Engineer: The target is a TIGR02147 family protein from an unclassified Bdellovibrio. Its site mixes oily side chains with acids, bases and exposed backbone, so how does a binder cover the oily parts without stranding polar groups away from water? We start with an 88-residue minibinder.

The target sequence is: MRQPDIFEFLNVHHFLQQMYAYRKFAEKNFSYQMWAEEMGIKDRSYLRQVVMGKRGVNAEMIERFLLNMKLNELEQQYFHILNEYSTTTTNELRDELGKKLIGLIKQKETL

The starting binder is: QPPLPVSVFAFMEALMELASGRAPSVALYQFKRQARRLEATAEGRRIRRALGVDESDDAATVRRKFRAFLRTPEGRRAFEEYLRQRRQ

Backbone model:
Amino acid sequence: MRQPDIFEFLNVHHFLQQMYAYRKFAEKNFSYQMWAEEMGIKDRSYLRQVVMGKRGVNAEMIERFLLNMKLNELEQQYFHILNEYSTTTTNELRDELGKKLIGLIKQKETL
Amino acid sequence: QPPLPVSVFAFMEALMELASGRAPSVALYQFKRQARRLEATAEGRRIRRALGVDESDDAATVRRKFRAFLRTPEGRRAFEEYLRQRRQ
Repeated sequence: MRQPDIFEFLNVHHFLQQMYAYRKFAEKNFSYQMWAEEMGIKDRSYLRQVVMGKRGVNAEMIERFLLNMKLNELEQQYFHILNEYSTTTTNELRDELGKKLIGLIKQKETL
Repeated sequence: QPPLPVSVFAFMEALMELASGRAPSVALYQFKRQARRLEATAEGRRIRRALGVDESDDAATVRRKFRAFLRTPEGRRAFEEYLRQRRQ
């Protein structure tokens, strides 16, 4: 199993779930407790709820995930847009955000 | 039990988003992008054949093909594995 590439995802929670699965596969004893400790989060159940999509990814959690996963600048931009895309309820805004995701994918693929 | 190849997983993500009808531009873009990558693995080649991938298809045609695909044993297996992997 290879590390997930965020540009393959259309849902931020699906990306986070695959990141957890990857670390579980790659690291003996990886757990939500260990991930929460890395991120400075006291409540591992809160982290699990965010990853599983039962809670949104708020601004503080965005910062903690970006720092923990060491995403590069383009990946960070994609994460921000993907998070908005994942939470929007209007089709017009979702389609606008989708076009921004396409732009970032195209930038990634010219590198 | 092994996880789906990344290209197959991403392809299923695009199909599911396309089927929702909510944001067809990015879903169709990802569908075409991931469809080109399906040839890299034996699983991807099987799925490409079973769905009848045609990169010139519009969203409505892709949705029809996806529904037909899910009625095949190959389609049901791929979809079930995608859902299992997504929930991990």

Analyst: Mainly with its first two helices, plus its C-terminal end. However plausible they look, all the structures and binding effects here are computed, not measured. We compare each mutant with the template, meaning the best design so far.

Engineer: Take S25P with R33I, in the binder's second helix. S25 hydrogen-bonds to target D95. R33 bonds to the target's F7 backbone, pairs with its E8 and E109, and lies against its I105, close to K108.

Analyst: Predicted affinity is much lower. P25 only grazes target D95 and I102, and I33 only grazes I105 and E109. Neither can replace the lost polar bonds, which probably explains the drop.

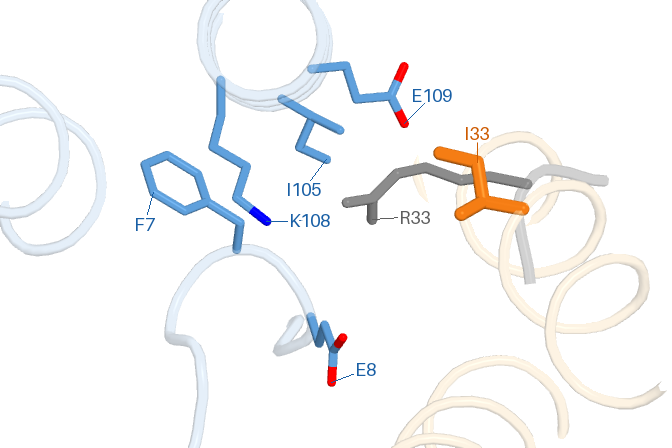
R33I near target F7, E8, I105 and E109, with the old side chain gray, the new one orange and target residues blue. Only one of the repeated predictions is pictured each time, with dashes for its possible hydrogen bonds; the text goes by what most predictions agree on, which may be fewer bonds.

Engineer: What about Q30I with R86Q? Q30, in the second helix, bonds to the target's F7 backbone and touches its L10 and I105. R86, near the binder's end, bonds to target H14.

Analyst: The modelled interaction gets weaker. Q86 keeps the H14 bond, but I30 retains only target L10, and binder R33 loses its bonds to F7 and E8. Disruption around position 30 seems the likelier cause.

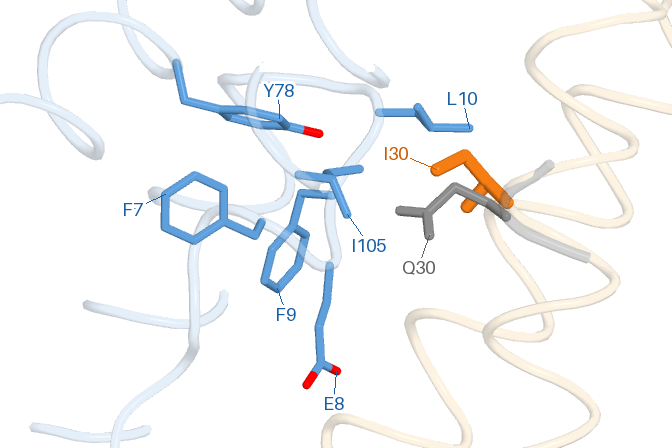
Q30I with target F7, E8, L10 and I105.

Engineer: And E13L with Y82F? E13, in the first helix, hydrogen-bonds to target H14, which Y82 in the fifth helix just brushes.

Analyst: The pair is predicted to be very harmful. L13 rests on target F9, F82 has no lasting contact, and binder R86 also loses its H14 bond. Leaving that histidine without these partners may be the cost.

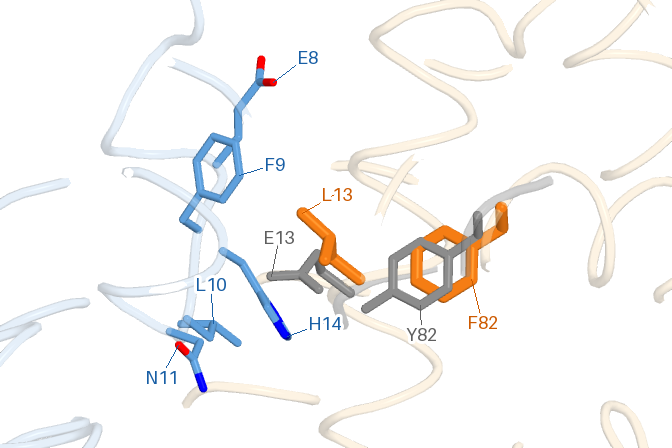
E13L and Y82F with target F9, L10 and H14.

Engineer: Suppose we use E13D, shortening that partner of target H14, and K32R, at a second-helix position without a regular contact.

Analyst: Predicted affinity is essentially unchanged, so the template stays. D13 still bonds to H14, and R32 remains out of contact. The shorter acid apparently does the same job.

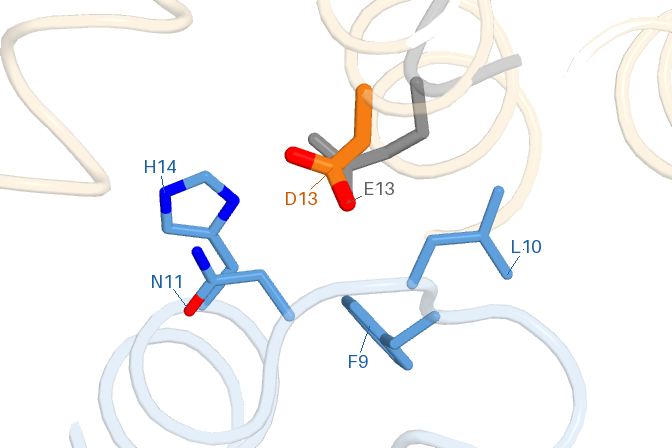
E13D with target F9, N11 and H14.

Engineer: Consider P3V, A23I, S25A and R87M. Near the binder's ends, P3 skims target M1, and R87 skims Q17 and M52. A23, in a loop, lies against target Y85 and R94, and S25 bonds to D95.

Analyst: The modelled interaction becomes far weaker. V3, I23 and M87 make no sustained contact, and A25 just reaches target I102. Losing the hydroxyl and the loop's close fit could both matter.

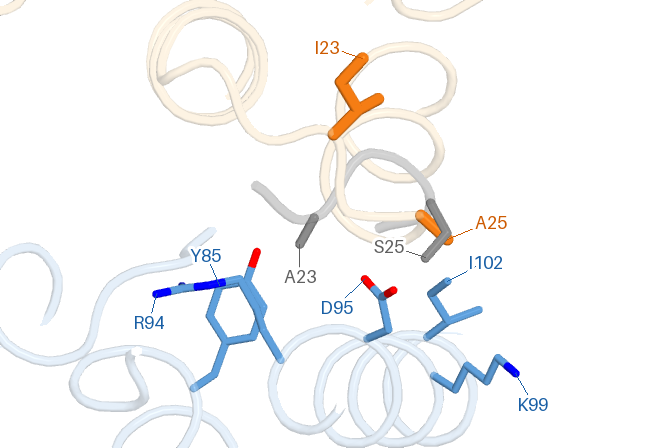
S25A and A23I with target Y85, R94, D95 and I102.

Engineer: How about E17I with R33D? E17, in the first helix, touches target L10, bonds to Y85 and pairs with R94. R33 bridges the target's E8 and E109.

Analyst: Predicted affinity falls steeply, and the binder can't be placed reliably, so its contacts are unknown. Chemically, isoleucine can't pair with arginine, and an aspartate between two glutamates should be repelled.

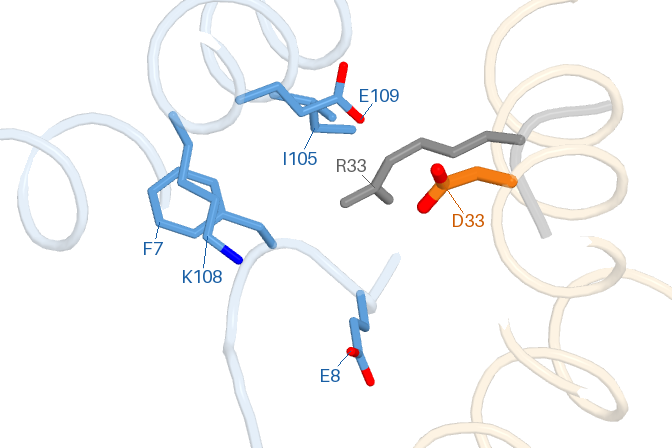
R33D with target F7, E8, K108 and E109.

Engineer: Now Y29E with R33I. Y29, in the second helix, covers target I102, I105 and K106, a turn from R33 and its salt bridges.

Analyst: This mutant is predicted to bind far more weakly. E29 keeps target I102 and forms a salt bridge with K106, while I33 touches only I105. The new charge pair seems a poor trade for the ring's coverage and the arginine's bonds.

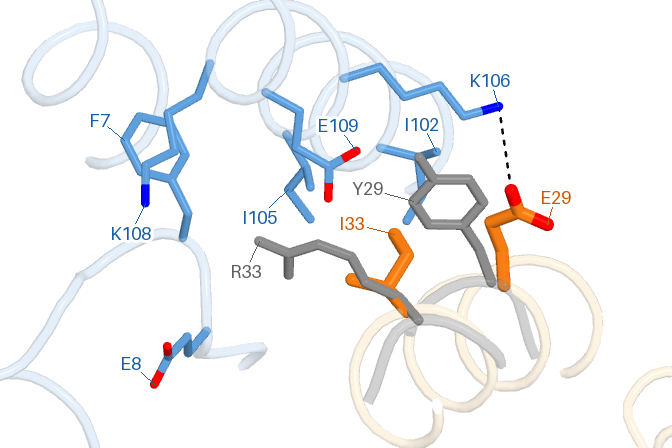
R33I and Y29E with target E8, I102, I105, K106 and E109.

Engineer: What do V6L and V26F do? V6, in the first helix, grazes target E8. V26, in the second, sits among target L10, Y85, G98 and I102.

Analyst: They are predicted to be helpful, and this mutant becomes the template. F26 keeps the valine's neighbours and also reaches target L101, while L6 has no persistent contact. The ring plausibly fills this nonpolar hollow more completely.

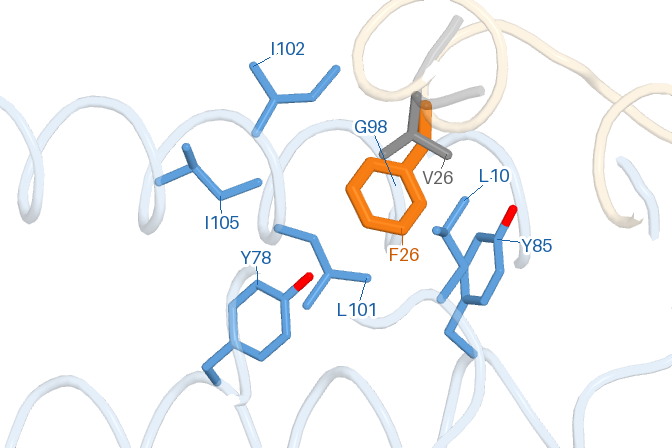
V26F with target L10, Y85, G98, L101 and I102.

Engineer: From there, try L6V with R87N. L6 is out of contact, and R87 lightly touches target Q17 and M52.

Analyst: The pair is predicted to be harmless but brings no gain, so we keep the template. V6 is also out of contact, and N87 brushes the same residues. Since reversing position 6 costs nothing apparent, F26 probably supplied the preceding gain.

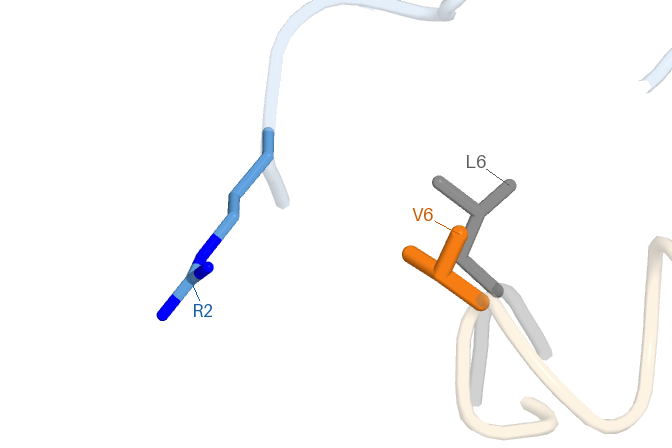
L6V with target R2.

Engineer: What if E13D comes with A14T? E13 bonds to target H14, and neighbouring A14 hardly reaches target L10.

Analyst: Predicted affinity is higher, and both mutations enter the template. D13 preserves the H14 bond, and T14 settles against L10. Elsewhere, binder L6 gains target P4, and binder Q34 bonds to the E8 backbone. E13D looked neutral earlier, which points to threonine's extra bulk, though the background differs.

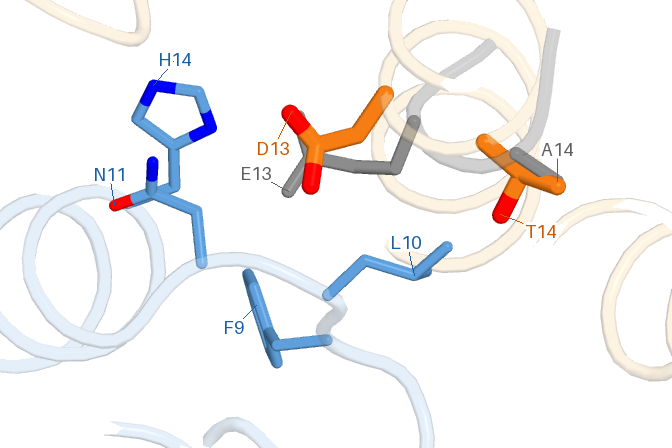
E13D and A14T with target F9, L10 and H14.

Engineer: Take Q30E with R86E. Q30 bonds to the target's F7 backbone and touches L10, while R86 bonds to its H14.

Analyst: The modelled interaction weakens sharply. Both glutamates stay in contact, but neither keeps the hydrogen bond. Glutamate resembles glutamine in shape yet lacks its amide donor, which a backbone carbonyl would need. It may also be uncomfortable near target E8.

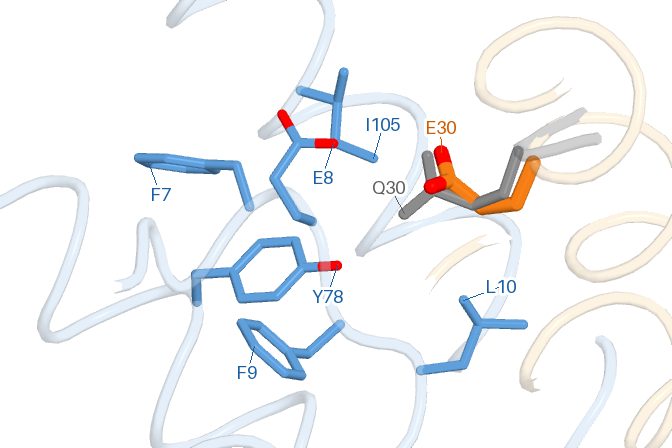
Q30E with target F7, E8, L10 and Y78.

Engineer: And L6I, Y29E, Q30I and Y82F together? L6 now touches target P4 and Q18, and Y29 covers I102, I105 and K106. Q30 holds the target's F7 backbone, and Y82 skims its H14.

Analyst: Predicted affinity is far lower. I6 keeps its neighbours, E29 retains only target I102, I30 touches L10 and I105, and F82 loses contact. Binder Q30's backbone bond is gone, as are the hydrogen bonds from S25 and R33, so the damage probably centres on the second helix.

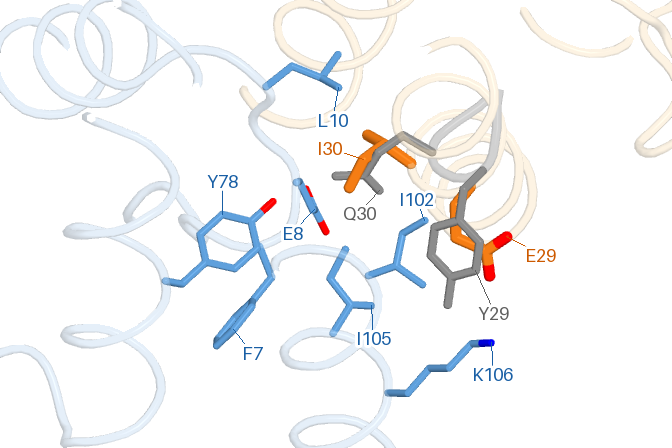
Q30I and Y29E with target F7, L10, I102, I105 and K106.

Engineer: Consider A27R, R33M, R37Y and Y82W. A27 grazes target L10, and Y82 grazes H14. R33 and R37, on the second helix, both pair with target E8 and E109.

Analyst: The set is predicted to be severely harmful, and no trustworthy binding arrangement emerges. Removing both positive charges opposite those acids is a reasonable suspect, although the bulkier residues at 27 and 82 could also interfere.

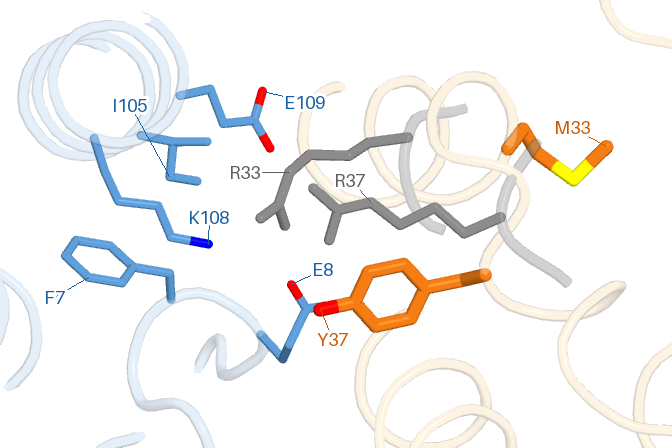
R33M and R37Y laid onto the earlier design's pose, with target F7, E8, I105 and E109.

Engineer: What happens with D13M and E17K? D13 bonds to target H14, and E17 engages the target's L10, Y85 and R94.

Analyst: The modelled interaction gets weaker. M13 lies against target F9 and H14 without a hydrogen bond, and K17 keeps only L10. Binder R22 finds a salt bridge with target D95, but that apparently can't offset the lost bonds and a positive charge near R94.

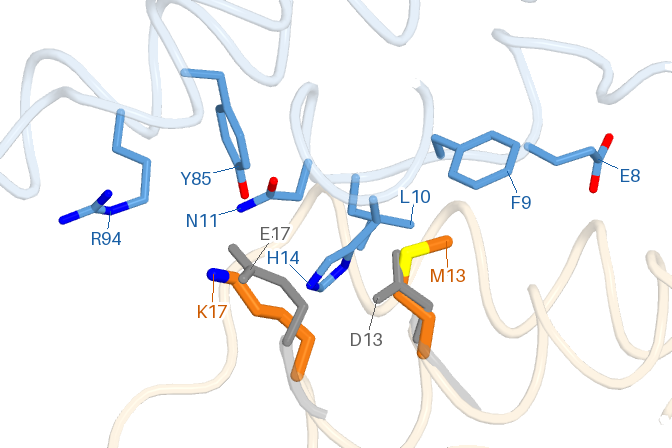
D13M and E17K with target F9, L10, H14, Y85 and R94.

Engineer: Now F26S with Q34L. F26 occupies the hollow between target L10, Y85, G98, L101 and I102. Q34, farther along the same helix, bonds to target E8 and its backbone.

Analyst: Predicted affinity stays about level, and the template stands. S26 hydrogen-bonds to the target's backbone at G98 and K99 and still touches I102, while L34 leans on E8. New polar bonds may compensate for the missing ring, so bulk doesn't appear to be the only solution here.

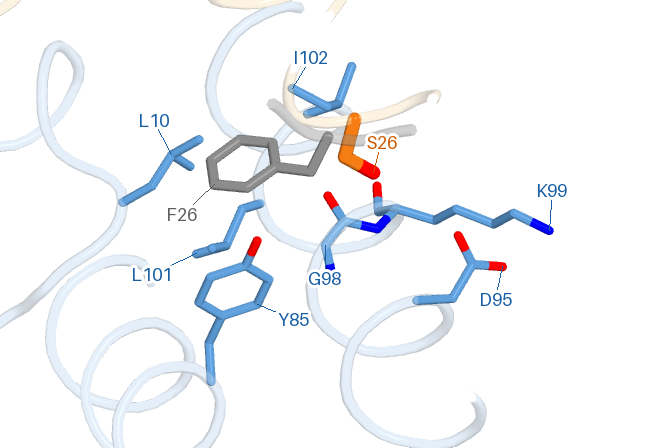
F26S with target L10, Y85, G98, K99 and I102.

Engineer: How do F9Y, Y82M, Q85L and R86E fare? Binder F9, in the first helix, touches the target's own F9 and Q18. In the fifth helix, Y82 brushes target H14, Q85 bonds through its backbone to Q18, and R86 bonds to H14.

Analyst: They are predicted to be harmful. Y9 keeps the same neighbours, but M82 is out of contact, L85 only skims target Q18, and E86 shifts to Q17. The fifth helix's lost hydrogen bonds are the likelier explanation.

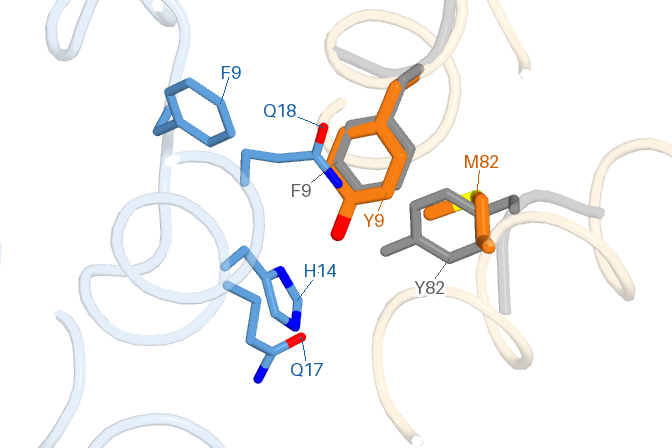
F9Y and Y82M with target F9, H14, Q17 and Q18.

Engineer: Take A10N, A23G, Q34A and A35L. A10, in the first helix, grazes target E8, and loop residue A23 rests on R94 and D95. Q34 bonds to target E8, while A35 has no regular contact.

Analyst: The modelled interaction gets stronger, and all four join the template. N10 lies against target E8 and F9, G23 only brushes Y85 and R94, and A34 and L35 stay clear. Binder Q30 gains bonds to the target's F9 backbone and Y78, though binder R33 loses its salt bridge to E8, and R37 its bridge to E109. Better seating of Q30 may be the benefit, but no single mutation can be credited.

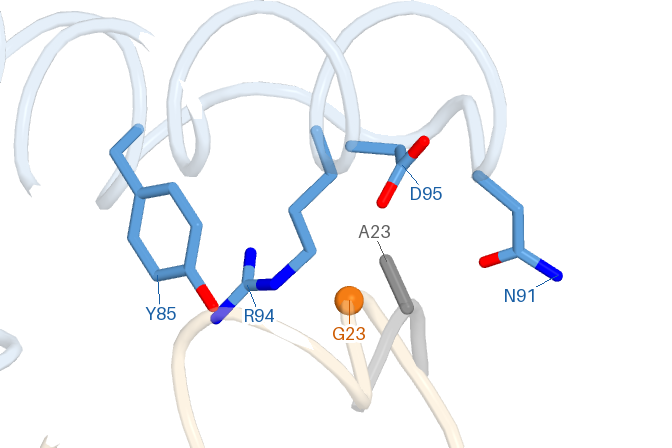
A23G with target Y85, N91, R94 and D95.

Engineer: What about restoring two starting residues with N10A and F26V? N10 touches target E8 and F9, and F26 reaches into the hollow as far as L101.

Analyst: Predicted affinity is lower. A10 scarcely meets target E8, and V26 falls short of L101. Binder T14 also loses target L10, and Q30 loses its F9 backbone bond. Valine offers neither phenylalanine's reach nor serine's hydroxyl, and N10 may help position Q30, but the effects aren't separable.

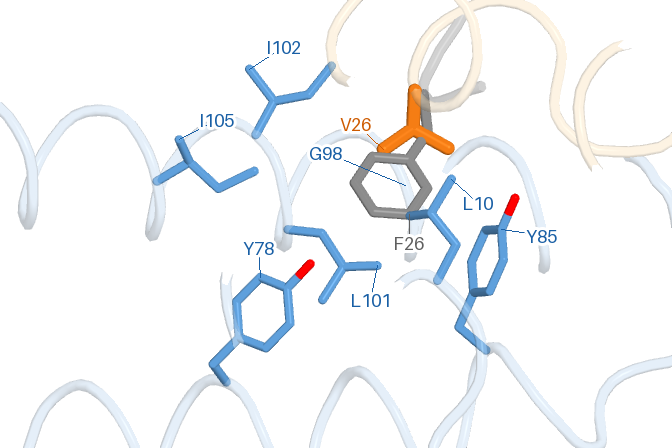
F26V with target L10, Y85, G98, L101 and I102.

Engineer: And D13H with Q30M? D13 bonds to target H14. Q30 touches target L10 and bonds to Y78 and the backbone of F7 and F9.

Analyst: The modelled interaction is much weaker. H13 touches target L10 and H14, and M30 touches E8, L10 and I105, but neither keeps a hydrogen bond. Contact alone seems unable to replace polar pairing at these positions.

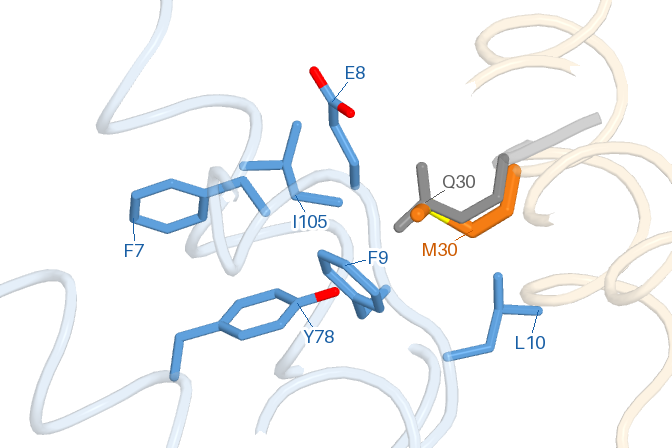
Q30M with target F7, F9, L10, Y78 and I105.

Engineer: Which design comes out best overall?

Analyst: The template carrying V6L, A10N, E13D, A14T, A23G, V26F, Q34A and A35L. Its predicted affinity is far higher than the starting binder's, and its interface is modelled with confidence.

Its sequence is: QPPLPLSVFNFMDTLMELASGRGPSFALYQFKRALRRLEATAEGRRIRRALGVDESDDAATVRRKFRAFLRTPEGRRAFEEYLRQRRQ

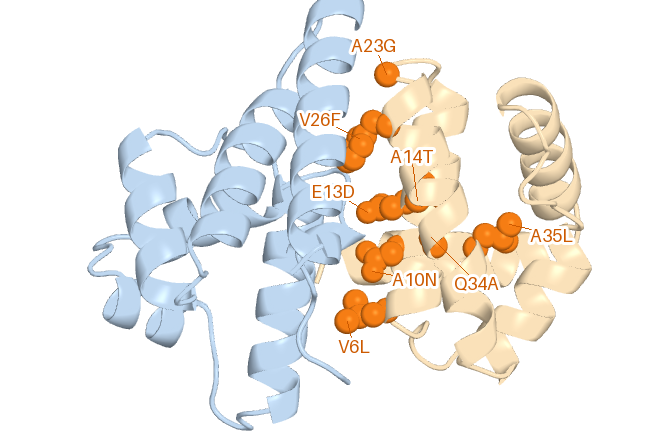
The whole final complex, with the target pale blue, the binder pale orange and side chains that differ from the start as orange spheres.

Engineer: So what does this target want from a binder?

Analyst: The predictions favor specific polar partners around a nonpolar centre. On the binder's second helix, that means glutamine at 30 for the target's F7 and F9 backbone and Y78, and arginines at 33 and 37 facing its E109 and E8. Tyrosine at 29 covers target I102 and I105, and serine at 25 meets D95. Phenylalanine at 26 fills the hollow by target L101, although serine is tolerated there alongside Q34L.

On the first helix, they favor an acid at 13 for target H14, glutamate at 17 for Y85 and R94, and probably threonine at 14 against L10 and asparagine at 10 beside E8 and F9. The binder's end does best with a small residue in the loop at 23 and its fifth-helix bonds to target H14 and Q18 intact. Avoid acids at binder positions 29, 30, 33 and 86, and avoid trading the polar residues at 13, 17, 30 or 33 for oily ones. Every mutation here comes with others, so these predicted preferences are firmest where the same loss recurs, at 13, 30 and 33.